The starting design is a 93-residue helical minibinder that rests its helices 1 and 4 against a carrier domain-containing protein from Desulfovibrio.

Target: MRYDEISLKVREIVAHLFERDAATLSDDTLLMQDLPCESIDLLEVGVQLGATFHIFVDEERAFLRSLRYQLASAPDAAAFLREHYGHLDEARRQQLAAYYTDADGMALQSPLTLGDIAHWVEQALAATRQDA

Starting design: HSKLSKKEKEKMIEYFAELFYDEAYDVLDYILENINDPKVKEAAKKLIESGFDEEAFKELVKAAEETDDKELIYKVKKLYKIFKELKELKENN

The predicted pose of the binder on its target:
Amino acid sequence: MRYDEISLKVREIVAHLFERDAATLSDDTLLMQDLPCESIDLLEVGVQLGATFHIFVDEERAFLRSLRYQLASAPDAAAFLREHYGHLDEARRQQLAAYYTDADGMALQSPLTLGDIAHWVEQALAATRQDA
Amino acid sequence: HSKLSKKEKEKMIEYFAELFYDEAYDVLDYILENINDPKVKEAAKKLIESGFDEEAFKELVKAAEETDDKELIYKVKKLYKIFKELKELKENN
Repeated sequence: MRYDEISLKVREIVAHLFERDAATLSDDTLLMQDLPCESIDLLEVGVQLGATFHIFVDEERAFLRSLRYQLASAPDAAAFLREHYGHLDEARRQQLAAYYTDADGMALQSPLTLGDIAHWVEQALAATRQDA
Repeated sequence: HSKLSKKEKEKMIEYFAELFYDEAYDVLDYILENINDPKVKEAAKKLIESGFDEEAFKELVKAAEETDDKELIYKVKKLYKIFKELKELKENN
């Protein structure tokens, strides 16, 4: 399945769940800030992703769950992200590292985007693909 | 070839069911500790005691809808929606 098709299906799932027009959503849409999304909503997104794509949804990686705490425990954030979040490109990994390194005491919301989910789904589909 | 075998799909459904119960018990524990409405509390207890019987779930939804607590109503209705989605996935496997 092509990335554009995956990204569209992810947007359609989220649009339906939040009663939005899919055309107003993009890879840059912030789930926790723009919808907004709560943990119970992410659970339903996960269920619908599994049902739609026929994949086992690893919410830890797909939804960046606990990423803040994972990075706080990692001696090298860039290396950790390369090893565990390889579905994200280098620019996005650098952005996430910078976001969570700004520890000025503010309550940080998850920076999860629809693009992050779509890239995870693309990697999951590639890993479960059986070649003819 | 399908992307998931029938056995793998069953494991996926069980995984989501475990996540569902974790979320559901967080909400039910919150109700029992913090919500003063006796109909909501009684319906929450019945849902736990019944092992998540669907009729008991519907009673909790109805009790929540009779309050003016919009966040409670939203969460309880969402839990019920996900419960039904998981049942449907299991029945279609």

Helix 1 covers a largely hydrophobic stretch of the target, including Leu43, Val47, Phe56 and Val57. Helix 4 runs along the target's Ile40 and points lysines at its acidic Glu38, Asp41 and Glu44.

Every structure and outcome here is computed, with no binding measurements behind it. Each variant edits the parent, the best binder so far.

## Variant 1: M12H and K75R

Problem: Met12 in helix 1 touches target Gly50, and Lys75 in helix 4 forms a salt bridge with target Glu38. Which way do M12H and K75R together shift affinity?

Solution: Upward; predicted affinity rises, and both edits carry forward. His12 adds target Phe56 and Val57 to its contacts, Arg75 keeps the bridge, and binder Phe16 and Phe20 settle against target Leu43. Broader packing may help, but neither edit can be credited alone.

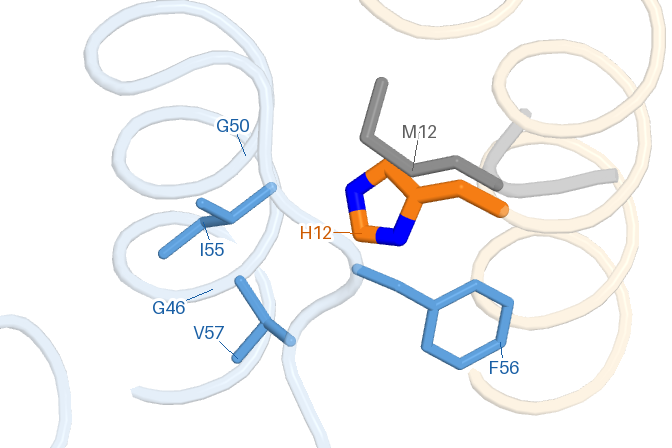
M12H near target Gly50, Phe56 and Val57, with the old side chain gray, the new one orange and target residues blue. The close-ups each come from a single predicted structure, whose polar contacts are dashed; only those that persist from model to model count as bonds in the text.

## Variant 2: R75M and I82M

Problem: Arg75 pairs with target Glu38, while Ile82 lies against target Leu43 and Glu44. Do R75M and I82M enhance binding?

Solution: No, predicted binding falls sharply, and the parent stays. No reliable complex emerges. Methionine cannot form a salt bridge and is more flexible than isoleucine, so either edit could be responsible.

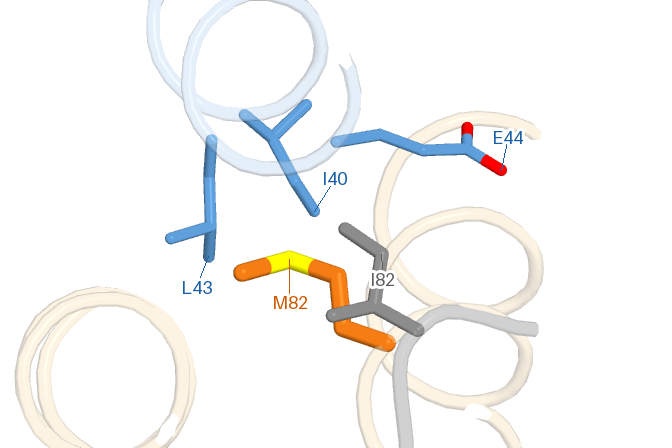
I82M, overlaid on the parent's pose, near target Ile40, Leu43 and Glu44.

## Variant 3: F16R

Problem: Phe16 covers target Leu43, Gly46, Val47 and Val57. What verdict would you give F16R?

Solution: Strongly unfavourable; predicted binding drops and the edit is discarded. The binder finds no convincing placement. In this parent, a charge may be hard to accommodate on such a nonpolar patch.

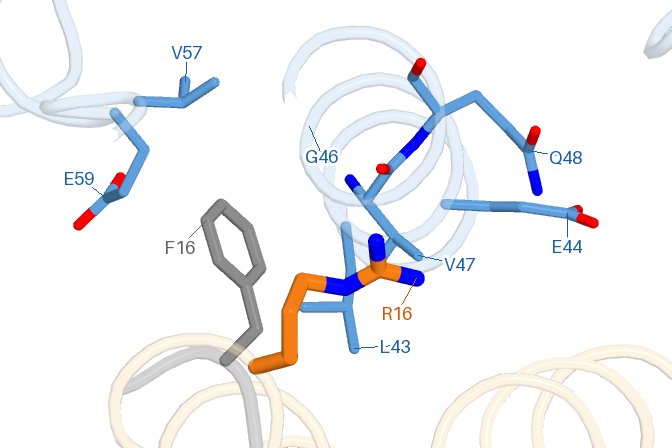
F16R, overlaid on the parent's pose, near target Leu43, Gly46, Val47 and Val57.

## Variant 4: L89Q

Problem: Leu89 in helix 4 only grazes target Val47 and Ala51. How does L89Q change affinity?

Solution: It raises predicted affinity and joins the parent. Gln89 brushes the same residues, while binder Glu85 stops packing against target Glu44. A polar side chain may suit this edge, though the contacts offer no clear explanation.

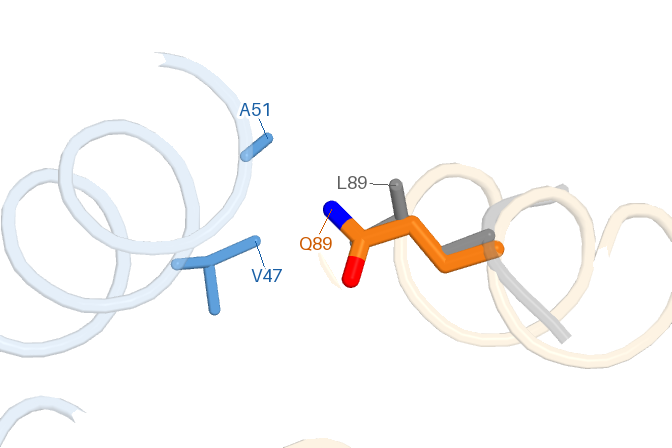
L89Q beside target Val47 and Ala51.

## Variant 5: E85M

Problem: Glu85 hydrogen-bonds to target Gln48 and sits close to target Glu44. Is E85M worth pursuing?

Solution: Yes, it is predicted to bind better and is kept. Met85 lies along target Glu44, Val47 and Gln48, and binder Tyr15 shifts its hydrogen bond to the backbone of target Glu59. Removing repulsion between acids and adding nonpolar contact probably outweigh the lost bond to Gln48.

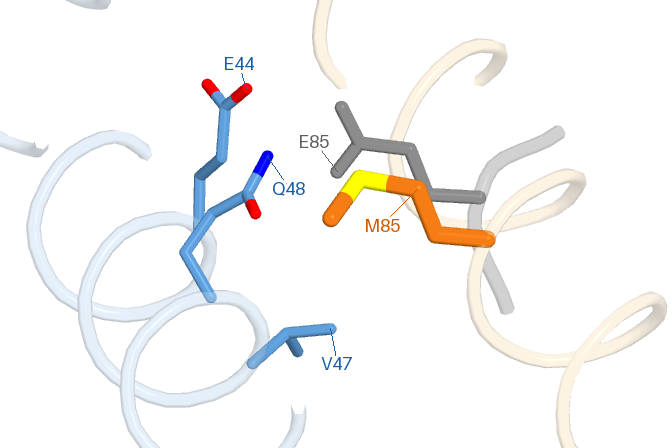
E85M beside target Glu44, Val47 and Gln48.

## Variant 6: F20Q

Problem: Phe20 rests on target Leu43. Predict the direction in which F20Q shifts affinity.

Solution: Steeply downward in the prediction, so Phe20 stays. The model cannot place the variant with confidence. A polar amide is probably a poor partner for the leucine.

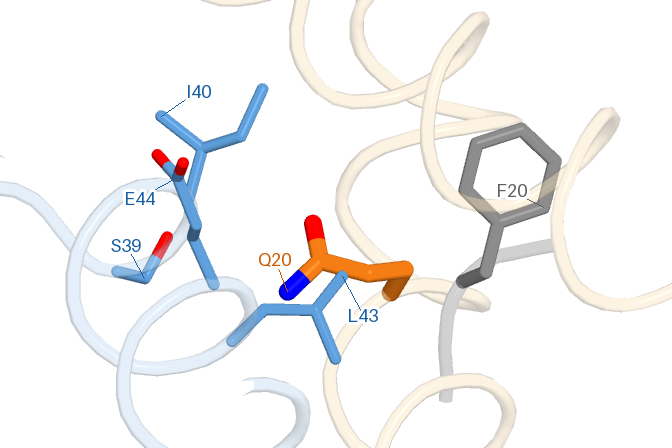
F20Q, overlaid on the parent's pose, near target Ile40 and Leu43.

## Variant 7: F20Y

Problem: Take the same Phe20, against target Leu43. Does F20Y enhance binding?

Solution: No, it reduces predicted binding, though less than glutamine does, and is dropped. Tyr20 still touches Leu43, but binder Leu4 and Glu23 lose packing with target Phe56 and Ser39, respectively, while binder Ile82 gains target Ile40. Both results suggest a site that prefers a wholly nonpolar ring.

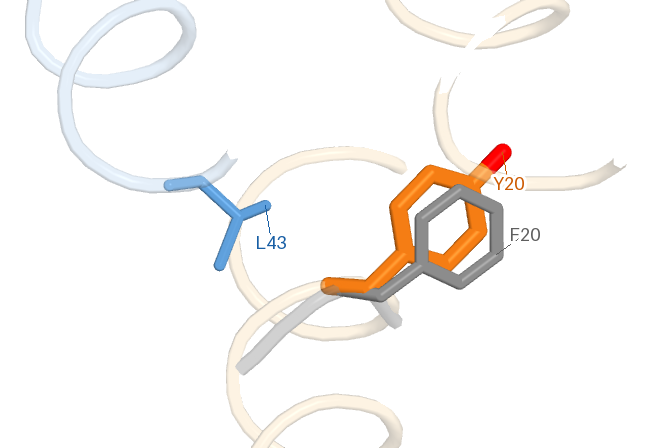
F20Y beside target Leu43.

## Variant 8: F16R

Problem: Phe16 still covers target Leu43, Gly46, Val47 and Val57, but the parent now carries Gln89 and Met85. What verdict does F16R earn here?

Solution: Neutral; predicted binding is about flat, and the parent stands. Of those residues, Arg16 touches only Val47. Perhaps Met85, also on Val47, makes the ring less necessary, although the contacts do not settle this. An edit's predicted effect can depend on its parent.

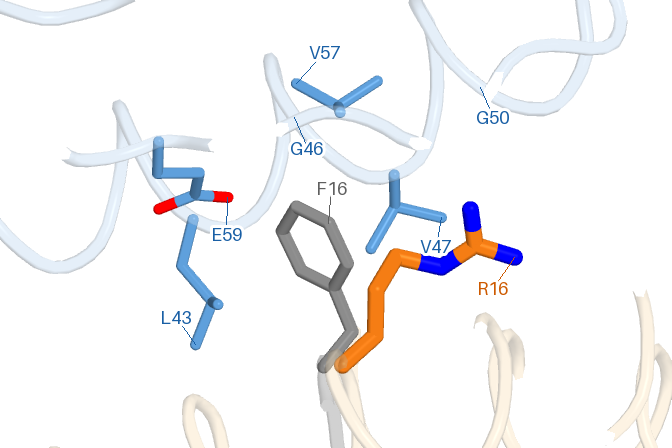
F16R near target Leu43, Gly46, Val47 and Val57.

## Variant 9: D22E

Problem: Asp22 in helix 1 makes no lasting target contact. How does D22E change affinity?

Solution: It leaves predicted affinity about unchanged and is not kept. Glu22 has the same charge and likewise finds no steady partner.

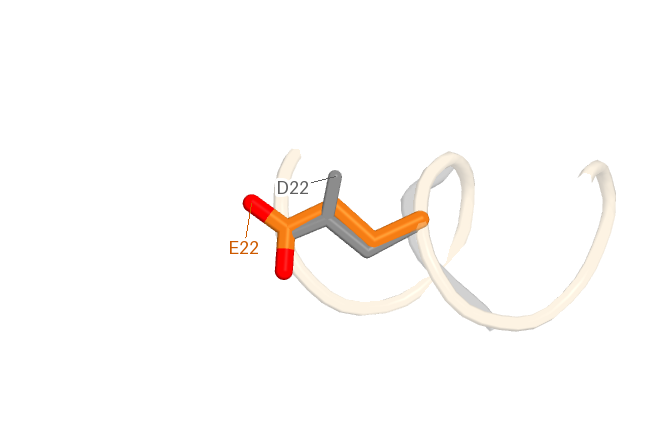
D22E, with no target residue close enough to draw.

## Variant 10: F16Q

Problem: Return to Phe16, over target Leu43, Gly46, Val47 and Val57. Is F16Q worth pursuing?

Solution: Yes, it binds better in the model and becomes the parent. Gln16 only skims Leu43, Gly46 and Val47, and binder Tyr15 loses its packing on target Glu59. Reduced contact does not explain the gain. Possibly a smaller, neutral side chain fits more easily than a ring or a charge.

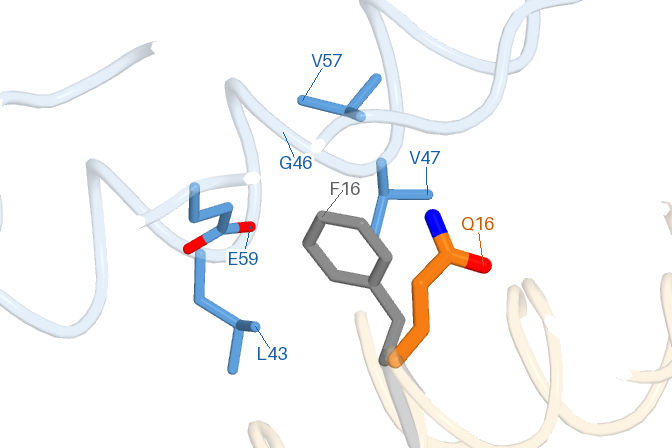
F16Q near target Leu43, Gly46 and Val47.

## Variant 11: H1S

Problem: His1, at the binder's N-terminus, has no steady partner on the target. Which way does H1S shift affinity?

Solution: Neither way; predicted affinity barely moves, and His1 stays. Ser1 is equally unengaged, which probably explains the indifference.

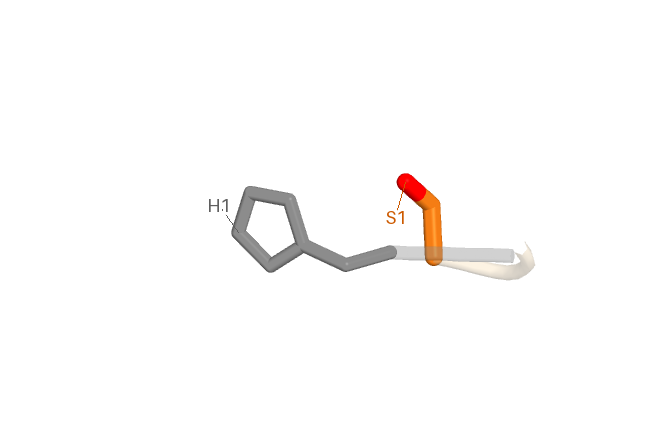
H1S, with no target residue near enough to show.

## Variant 12: K81Y

Problem: Lys81 lies against target Glu44 and forms a salt bridge with it. Does K81Y enhance binding?

Solution: No, predicted binding is far weaker, and the edit is rejected. No dependable pose appears. Tyrosine probably fails because it brings bulk without the positive charge that complements Glu44.

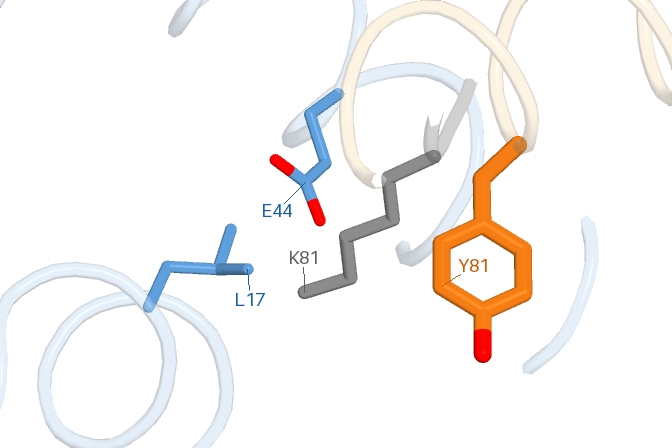
K81Y with target Leu17 and Glu44.

## Variant 13: K3N

Problem: Lys3, in the binder's opening loop, touches target Thr128. What is your verdict on K3N?

Solution: Neutral; predicted binding holds level, so Lys3 remains. Asn3 keeps Thr128, reaches target His54 and hydrogen-bonds to the backbone of target Phe53. These extra contacts may be worth little on a flexible, exposed loop.

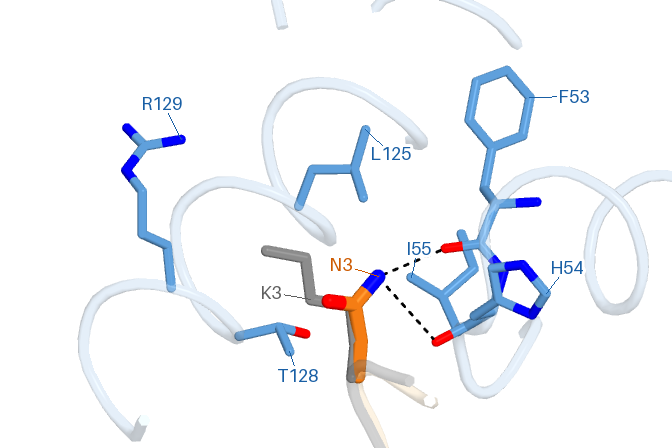
K3N near target Phe53, His54 and Thr128.

## Variant 14: Y15F and R75L

Problem: Tyr15 rests on target Phe56 and Asp58 and hydrogen-bonds to the target's Glu59 backbone. Arg75 pairs with target Glu38. How do Y15F and R75L change affinity?

Solution: They lower predicted affinity greatly, and neither is kept. The complex cannot be modelled confidently. Losing the hydroxyl, the salt bridge or both could account for this.

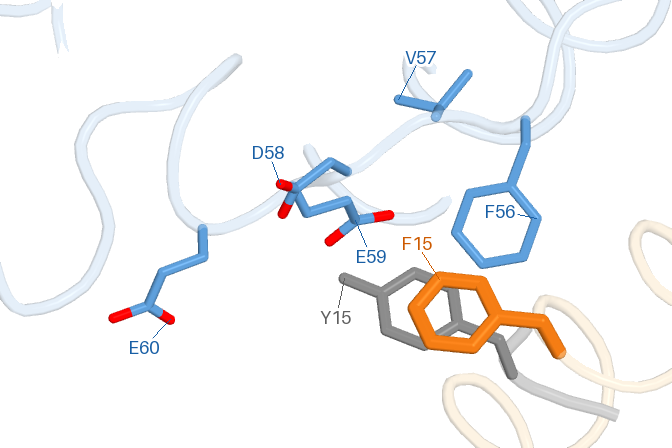
Y15F near target Phe56, Asp58 and Glu59.

## Variant 15: K7E

Problem: Lys7 in helix 1 has no persistent target contact. Is K7E worth pursuing?

Solution: Not for binding, which is predicted to stay about the same, so the parent stands. Glu7 also stays clear of the target, probably too far away for the reversed charge to matter.

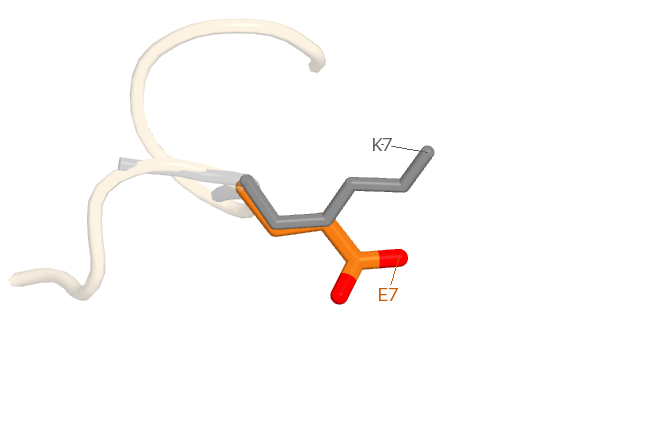
K7E, with no target residue within drawing range.

## Variant 16: Y15H and L79H

Problem: Tyr15 meets target Phe56, Asp58 and the Glu59 backbone, while Leu79 sits on target Ile40. Predict how Y15H and L79H shift affinity.

Solution: Far downward in the prediction, and both are discarded. No trustworthy pose results. His15 may be too short for the backbone bond, and His79 too polar for Ile40, but their effects cannot be separated.

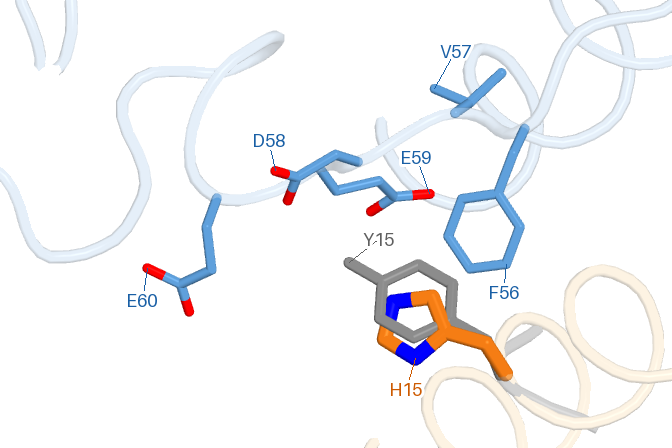
Y15H, overlaid on the parent's pose, near target Phe56, Asp58 and Glu59.

## What the target wants

The best design is variant 10, carrying M12H, F16Q, K75R, E85M and L89Q. Its interface is confidently modelled, and it is predicted to bind far better than the start.

Final design: HSKLSKKEKEKHIEYQAELFYDEAYDVLDYILENINDPKVKEAAKKLIESGFDEEAFKELVKAAEETDDKELIYRVKKLYKIFKMLKEQKENN

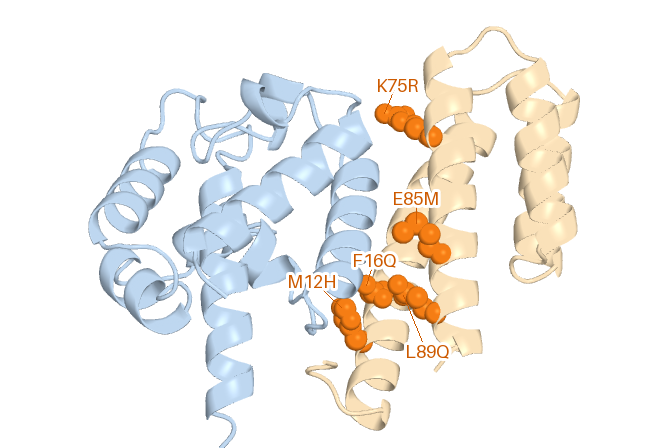
The final complex, with the target pale blue, the binder pale orange and side chains changed from the start as orange spheres.

Along helix 4, the predictions favor positive charges facing the target's acids: Arg75 at Glu38, Lys78 at Asp41 and Glu44, and Lys81 at Glu44. Between and beyond them, they favor nonpolar Leu79, Ile82 and Met85 over the target's Ile40, Leu43 and Val47, with polar Gln89 at the edge.

On helix 1, they favor Phe20 against target Leu43 and neutral Gln16 nearby. His12 and Tyr15 combine packing on target Phe56 with hydrogen bonds to the backbone of target Val57 and Glu59, respectively. The support for positions 12, 15, 75, 79 and 82 comes from paired edits, and Lys78 is untested.

The edits tried at binder positions 1, 3, 7 and 22 offer no predicted gain. The predictions argue against an acid at 85, added polarity at 20 and giving up the salt bridges on helix 4, especially that of Lys81.